# Minibinder variants against a polymerase beta nucleotidyltransferase domain-containing protein

The target is a polymerase beta nucleotidyltransferase domain-containing protein from unclassified Nitrospinota.

Target sequence: MENLTLLSNNTLKNICDLYGIELIFLFGSNVKDKAAAKSDLDIGVYLTNPLPPEKIWELQCSLMDIYKRSDVDLVILNDASPLLLFDLLLNNKVIYMKGEHVLYDFFSWVRKRYWQYKSHFEKYAEQLKRVRLEAMGMIK

Starting binder: PSIEEIAGEESLEAFGDDHLEALKAVSRRLRELGLADRAEDILFYLAIQYGVPPEEMEELIEEAIEEVEAEQ

Here is the predicted structure of the unmutated complex.
Amino acid sequence: MENLTLLSNNTLKNICDLYGIELIFLFGSNVKDKAAAKSDLDIGVYLTNPLPPEKIWELQCSLMDIYKRSDVDLVILNDASPLLLFDLLLNNKVIYMKGEHVLYDFFSWVRKRYWQYKSHFEKYAEQLKRVRLEAMGMIK
Amino acid sequence: PSIEEIAGEESLEAFGDDHLEALKAVSRRLRELGLADRAEDILFYLAIQYGVPPEEMEELIEEAIEEVEAEQ
Repeated sequence: MENLTLLSNNTLKNICDLYGIELIFLFGSNVKDKAAAKSDLDIGVYLTNPLPPEKIWELQCSLMDIYKRSDVDLVILNDASPLLLFDLLLNNKVIYMKGEHVLYDFFSWVRKRYWQYKSHFEKYAEQLKRVRLEAMGMIK
Repeated sequence: PSIEEIAGEESLEAFGDDHLEALKAVSRRLRELGLADRAEDILFYLAIQYGVPPEEMEELIEEAIEEVEAEQ
């Protein structure tokens, strides 16, 4: 098994300060050491402020250099869908946080987005169920 | 400390039996640690981690927090 927390605290902190990163998550198949040899390295970052595309590319390249891999999948969590955020919380490892308050604030932010999304999805699912039952002649 | 260390091993084991009682146990510990103002957020994370059905989460978390407050 490879240790995926490969950076010293100072190196990681310097990168996070440079790019305004408040949290880094490792997620996906690499979290439970279930990764096959060909699994991508899924890294989620939560930013204080948006980064322009060229800075995102620099960060991607920096992570590839640091981990000595070309298969780093960088996800900007600020723009992620509620479903991806929920999946991240199911199986993740926090490899950097600026402070504990940031992690709790992130949980709060995800919780509010997820519950709004879930409420909307439940209404849509009920409408689809009713349309199906009407089509099958099971309700009026 | 990690979220798991905050919650405590005994509280986390309760998720296997009774989701509400597990959430209450964590909520009590959060109050002891001075983290009551973050209870909704921390319980949300743990509910996801331990497989509380999404359709039940909001109600169970609210109930757990309210019942622990009533114990004061």

All structures and changes in binding described here are predicted, not measured.

## 1. Positions 41 and 48

With lysine in place of Asp41 and valine in place of Ile48, both in binder helix 4, the variant is predicted to underperform the parent sequence by far. No reliable complex emerges. Asp41 hydrogen-bonds to the target's Ser108 and pairs with its Arg111, which lysine would probably repel. Valine may reach less well into the target's hydrophobic patch of Phe86, Leu89 and Leu90.

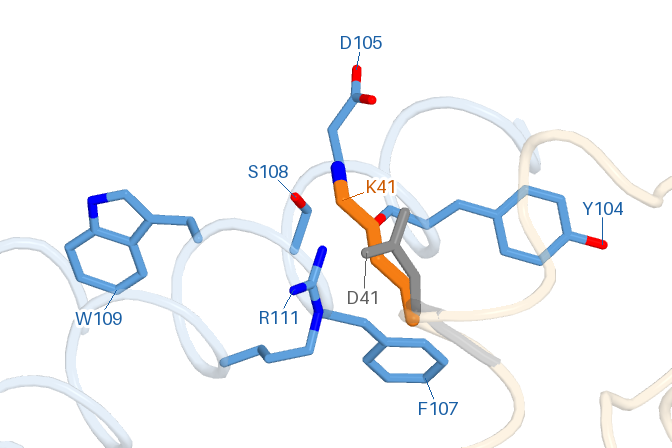
Lysine in place of Asp41, overlaid on the parent pose near target Ser108 and Arg111, with the old side chain gray, the new orange and target residues blue. These views use one predicted model apiece and draw its polar contacts as dashes; a bond that most other predictions lack is treated as absent in the text.

## 2. Positions 6, 35 and 38

Alanine in place of Ile6, glutamine in place of Leu35 and lysine in place of Arg38 are predicted to be highly unfavorable. Placement becomes uncertain. Ile6 and Leu35 only graze the target's Tyr104, whereas Arg38 lies against it, hydrogen-bonds to its backbone and pairs with target Asp105. Lysine keeps the charge but may not reproduce that geometry.

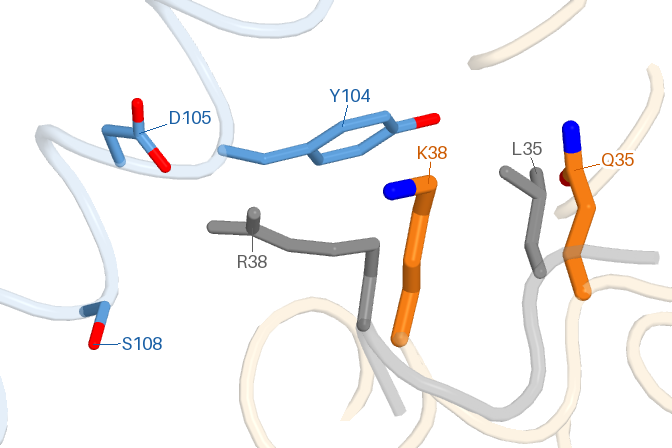
Lys38 and Gln35 near target Tyr104 and Asp105.

## 3. Positions 38, 41 and 58

Predicted binding with glutamate in place of Arg38, serine in place of Asp41 and aspartate in place of Glu58 seems weaker than for the parent sequence. Helix 4 loses its salt bridges from position 38 to target Asp105 and from 41 to target Arg111. New bonds apparently fail to compensate: Ser41 reaches the target's Tyr104 backbone, and Asp58 its Arg111 and Trp115.

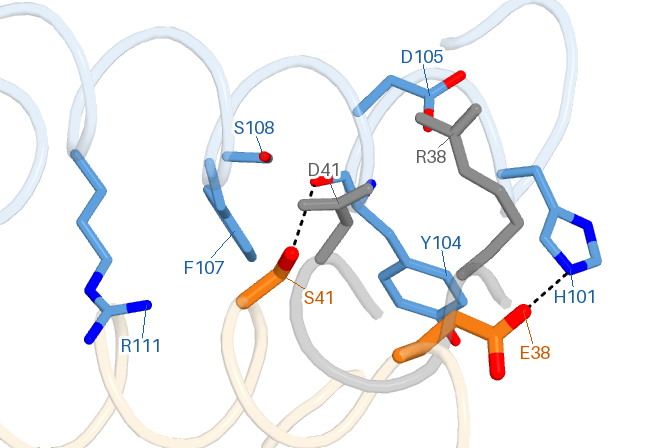
Ser41 and Glu38 near target Tyr104, Asp105, Ser108 and Arg111.

## 4. Positions 3 and 58

With leucine in place of Ile3 (helix 1) and arginine in place of Glu58 (helix 5), the variant is predicted to outperform the parent sequence, and it becomes the new parent. Leu3 keeps contact with target Phe107 but loses Tyr104. Arg58 rests on target Trp115, as glutamate did, and binder Glu40 now also presses against target Arg111. Arginine often suits aromatic rings, but these contacts do not establish which substitution helps.

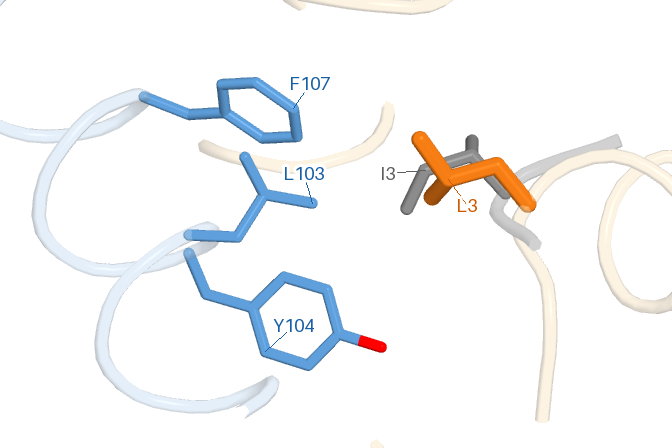
Leucine in place of Ile3, near target Tyr104 and Phe107.

## 5. Positions 3 and 54

Isoleucine in place of Leu3 and glutamate in place of Pro54 have about no net predicted effect, so the parent stays. Ile3 regains target Tyr104. Where proline only brushes the target, Glu54 in helix 5 hydrogen-bonds to its Tyr114 and forms a salt bridge with its Lys118. Reverting position 3 may offset a gain at 54.

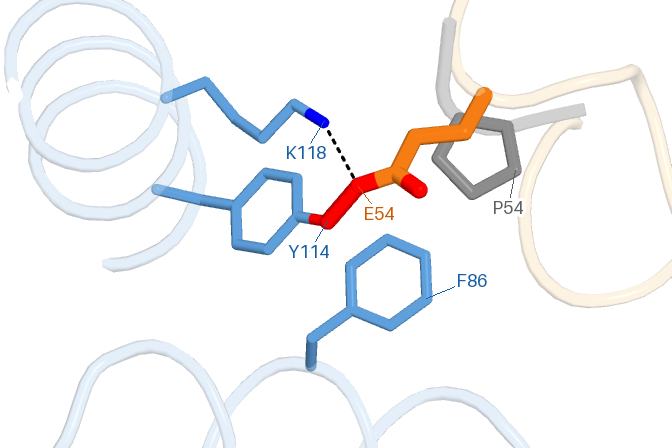
Glutamate in place of Pro54, near target Phe86, Tyr114 and Lys118.

## 6. Positions 44, 48 and 58

Modelled binding with arginine in place of Phe44, glutamate in place of Ile48 and aspartate in place of Arg58 seems far weaker than for the parent sequence. No dependable pose results. Phe44, in helix 4, nestles among the target's Leu89, Val110, Arg111, Tyr114 and Trp115. Burying charges there and in the hydrophobic patch under Ile48 is probably costly.

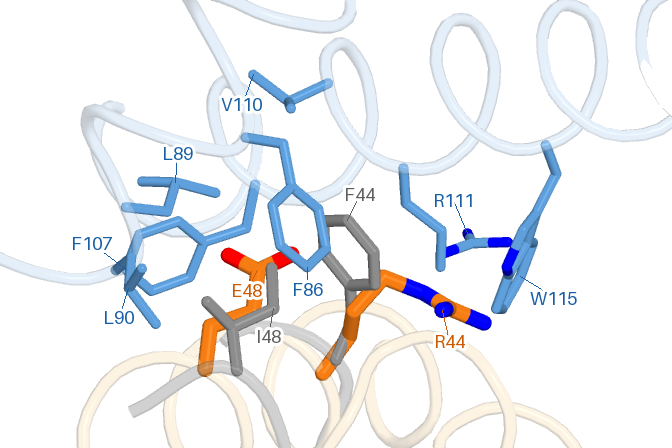
Arg44 and Glu48, overlaid on the parent pose near target Phe86, Leu89, Leu90 and Val110.

## 7. Positions 44 and 61

Given glutamate in place of Phe44 and tyrosine in place of Ile61, the variant is expected to trail the parent sequence badly. Its docking is unresolved. Although target Arg111 is nearby, glutamate cannot supply the ring's broad nonpolar surface. Ile61 only skims target Trp115, and a bulkier tyrosine may not fit.

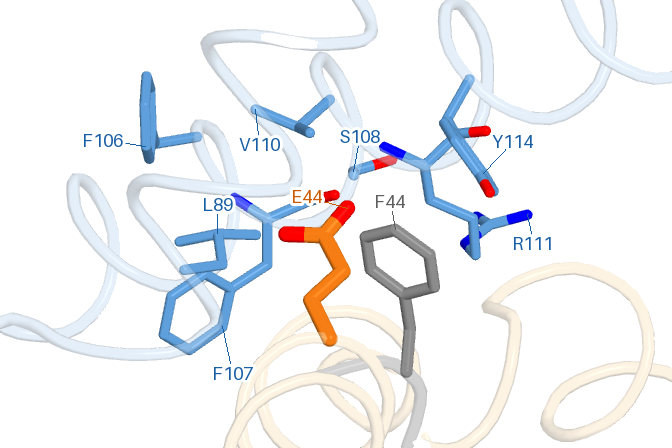
Glutamate in place of Phe44, overlaid on the parent pose near target Leu89, Val110 and Arg111.

## 8. Positions 14, 33 and 54

Leucine in place of Ala14, alanine in place of Leu33 and glutamate in place of Pro54 are predicted to be favorable, and all three pass into the parent sequence. Glu54 again bonds to target Tyr114 and Lys118, and also lies against Phe86. Binder Leu3 gains target Tyr104, while binder Phe44 loses Tyr114.

Positions 14 and 33, in helices 2 and 3, make no lasting target contact before or after. Glu54 is a plausible contributor, but it gave no net gain alongside Ile3 in variant 5, so Leu3 or changes within the binder's fold may matter too.

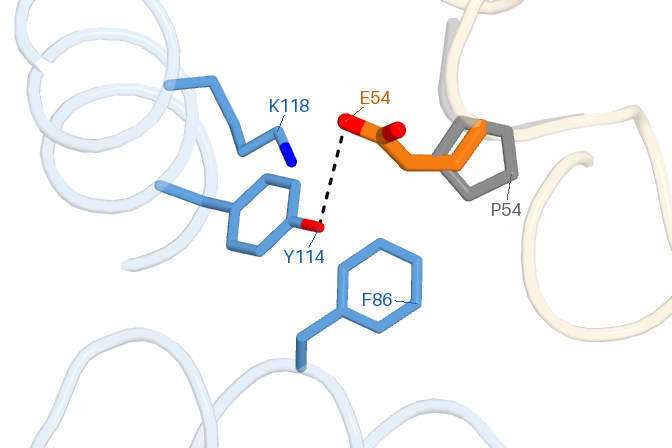
Glutamate in place of Pro54, beside target Phe86, Tyr114 and Lys118.

## 9. Positions 44, 57 and 58

Predicted binding with arginine in place of Phe44, tryptophan in place of Met57 and tyrosine in place of Arg58 seems much weaker than for the parent sequence. The binder finds no clear position. Arg44 would bring a like charge beside target Arg111, and the new rings may crowd target Phe86 and Trp115.

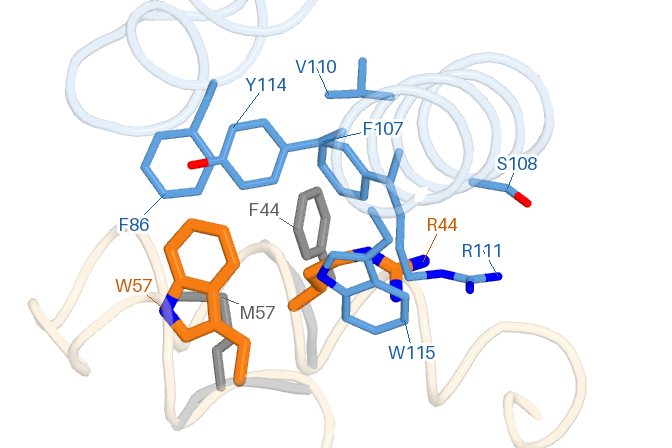
Arg44 and Trp57, overlaid on the parent pose near target Phe86, Arg111 and Trp115.

## 10. Positions 41, 48 and 49

With serine in place of Asp41, valine in place of Ile48 and tryptophan in place of Gln49, the variant is predicted to fall far below the parent sequence. No trustworthy pose remains. Gln49 hydrogen-bonds to the backbone of target Leu89 and Leu90, which tryptophan is unlikely to replicate. Serine also gives up the charge facing target Arg111.

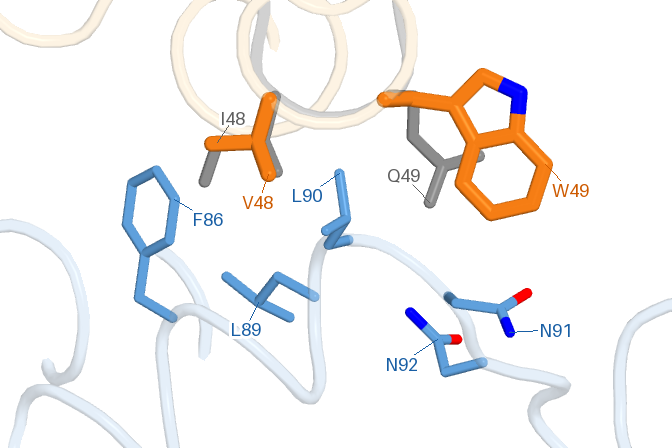
Trp49 and Val48, overlaid on the parent pose near target Phe86, Leu89 and Leu90.

## 11. Positions 40, 44 and 58

Alanine in place of Glu40, isoleucine in place of Phe44 and aspartate in place of Arg58 are computed to be very unfavorable. The complex is poorly defined. Alanine cannot keep Glu40's salt bridge to target Arg111, and isoleucine, though hydrophobic, may fill the ring's space poorly.

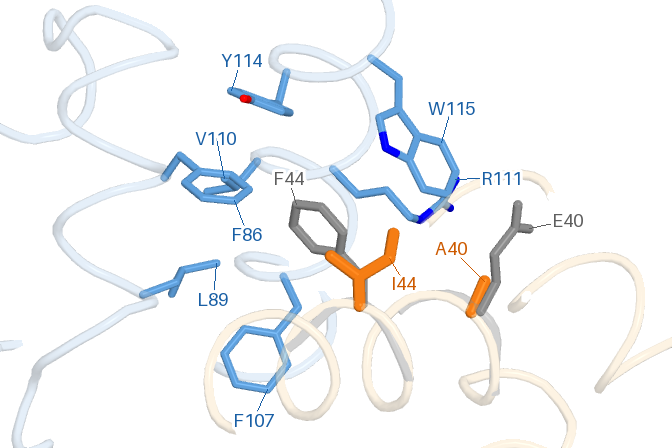
Ile44 and Ala40, overlaid on the parent pose near target Val110, Arg111 and Trp115.

## 12. Positions 41 and 61

Expected binding with methionine in place of Asp41 and valine in place of Ile61 seems far weaker than for the parent sequence. The model settles on no reliable arrangement. Methionine lacks the carboxylate that engages target Ser108 and Arg111, while valine shortens a side chain that now rests on target Trp115.

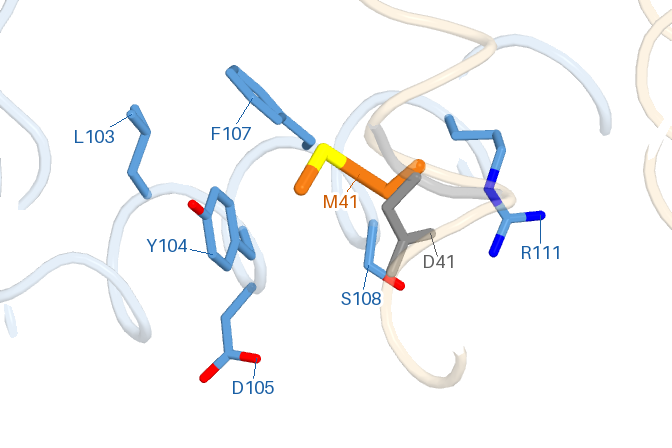
Methionine in place of Asp41, overlaid on the parent pose near target Ser108 and Arg111.

## 13. Positions 35, 54 and 61

With phenylalanine in place of Leu35, valine in place of Glu54 and glutamate in place of Ile61, the variant is predicted to underperform the parent sequence by a wide margin. Its pose is uncertain. Valine cannot form Glu54's bonds to target Tyr114 and Lys118, and Glu61 would put a charge where nonpolar atoms meet target Trp115.

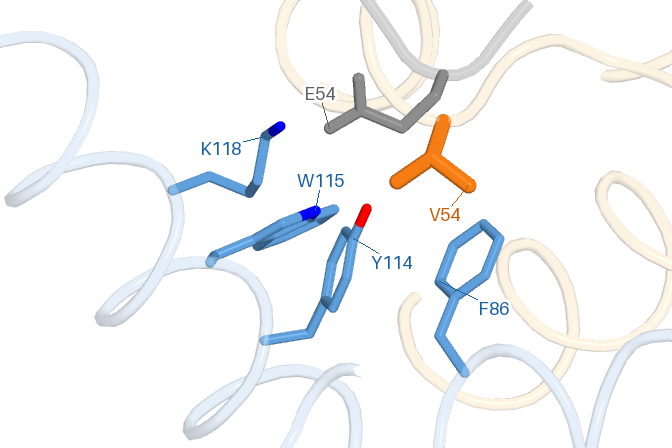
Valine in place of Glu54, overlaid on the parent pose near target Tyr114 and Lys118.

## 14. Positions 48, 54 and 58

Valine in place of Ile48, arginine in place of Glu54 and isoleucine in place of Arg58 are predicted to be strongly unfavorable. The binder shifts. Arg54 pairs with target Asp87 instead of Lys118, Val48 trades target Phe86 for Phe107, and Ile58 spreads over target Tyr114, Trp115 and Lys118. Binder Arg38 loses its bridge to target Asp105. The new contacts apparently do not repay those lost.

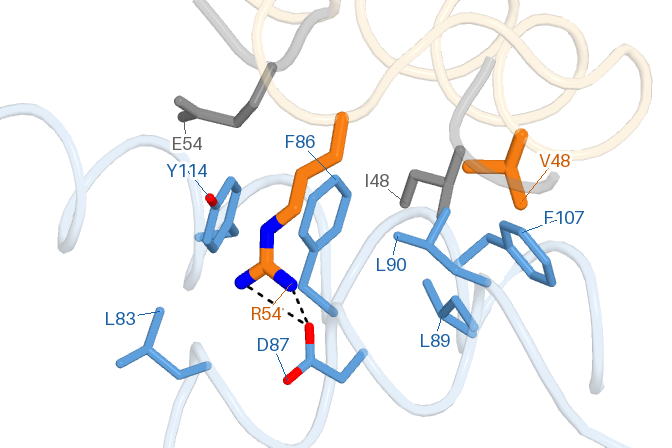
Arg54 and Val48 near target Phe86, Asp87, Leu90 and Phe107.

## 15. Positions 41, 44 and 45

Modelled binding with isoleucine in place of Asp41, leucine in place of Phe44 and tryptophan in place of Tyr45 seems much weaker than for the parent sequence. No convincing complex forms. Helix 4 loses an acid and a ring facing target Arg111, and tryptophan may be too large where Tyr45 meets target Leu89 and Phe107.

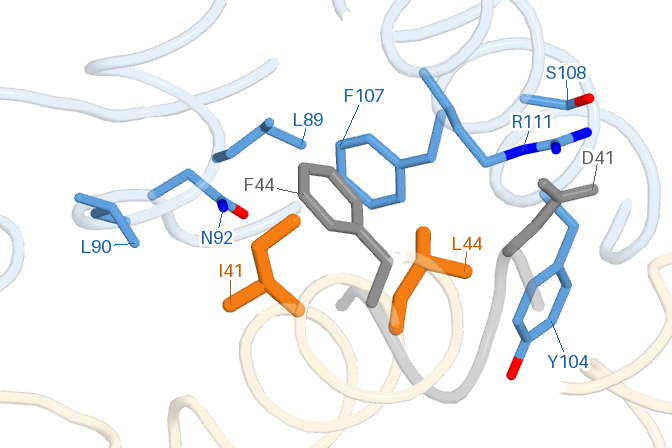
Leu44 and Ile41 near target Leu89, Phe107, Ser108 and Arg111.

## 16. Positions 35, 40 and 48

Given valine in place of Leu35, leucine in place of Glu40 and methionine in place of Ile48, the variant is expected to lag far behind the parent sequence. Leu40 touches target Arg111 and Trp115 but forms no salt bridge. Met48 keeps target Phe86 and Leu90 but loses Leu89, and Val35 drops a faint contact with target Tyr104. Added nonpolar contact seems not to offset these losses.

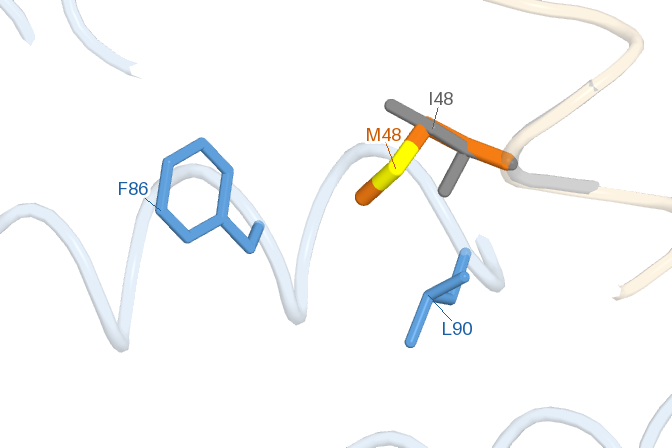
Methionine in place of Ile48 near target Phe86 and Leu90, with the parent overlaid on the new pose.

## 17. Positions 1, 44 and 48

Isoleucine in place of Pro1, proline in place of Phe44 and leucine in place of Ile48 are predicted to be highly unfavorable. Placement is again unreliable. Pro1 only grazes target Glu100, so helix 4 is the likelier cause: proline removes the ring and probably distorts the helix.

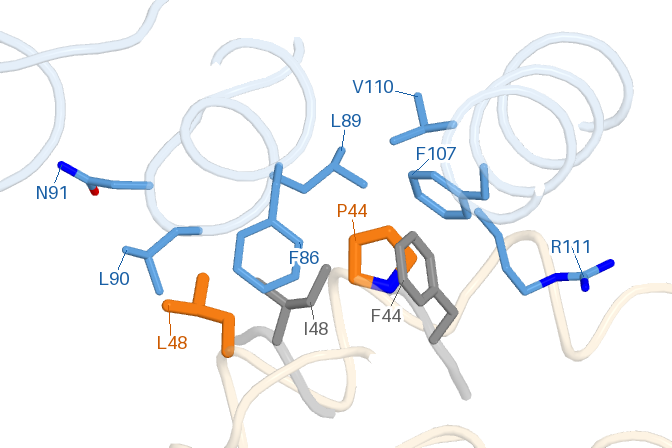
Pro44 and Leu48, overlaid on the parent pose near target Phe86, Leu89, Leu90 and Val110.

## What the predictions favor

Variant 8 is the best overall, with a confidently modelled interface and predicted binding far better than the start. It carries Leu3, Leu14, Ala33, Glu54 and Arg58.

Final binder: PSLEEIAGEESLELFGDDHLEALKAVSRRLREAGLADRAEDILFYLAIQYGVPEEEMRELIEEAIEEVEAEQ

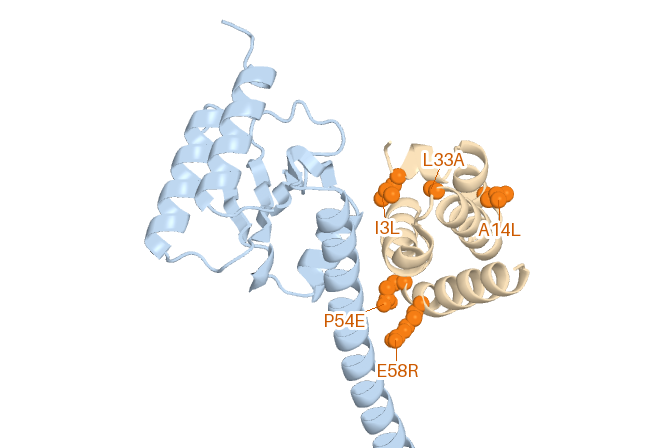
The final complex, with the target pale blue, the binder pale orange and side chains that differ from the start as orange spheres.

Every variant combines substitutions, so single-position preferences are inferences. Helix 4 carries most of the interface. The predictions favor a nonpolar center of Phe44, Tyr45 and Ile48 over the target's Phe86, Leu89, Leu90, Phe107 and Val110. Around it, they favor Arg38 facing target Asp105, acids at 40 and 41 facing target Arg111, and Gln49 bonding to the target backbone.

At the flanks, binder Leu3 and Ile42 supply hydrophobic cover for target Tyr104, an acid at 54 suits target Tyr114 and Lys118, and binder Arg58 and Ile61 rest on target Trp115. The predictions argue against burying charges in the center, removing the salt bridges or putting proline within helix 4. Even hydrophobic replacements for Phe44 and Ile48 appear only in variants predicted to bind far more weakly.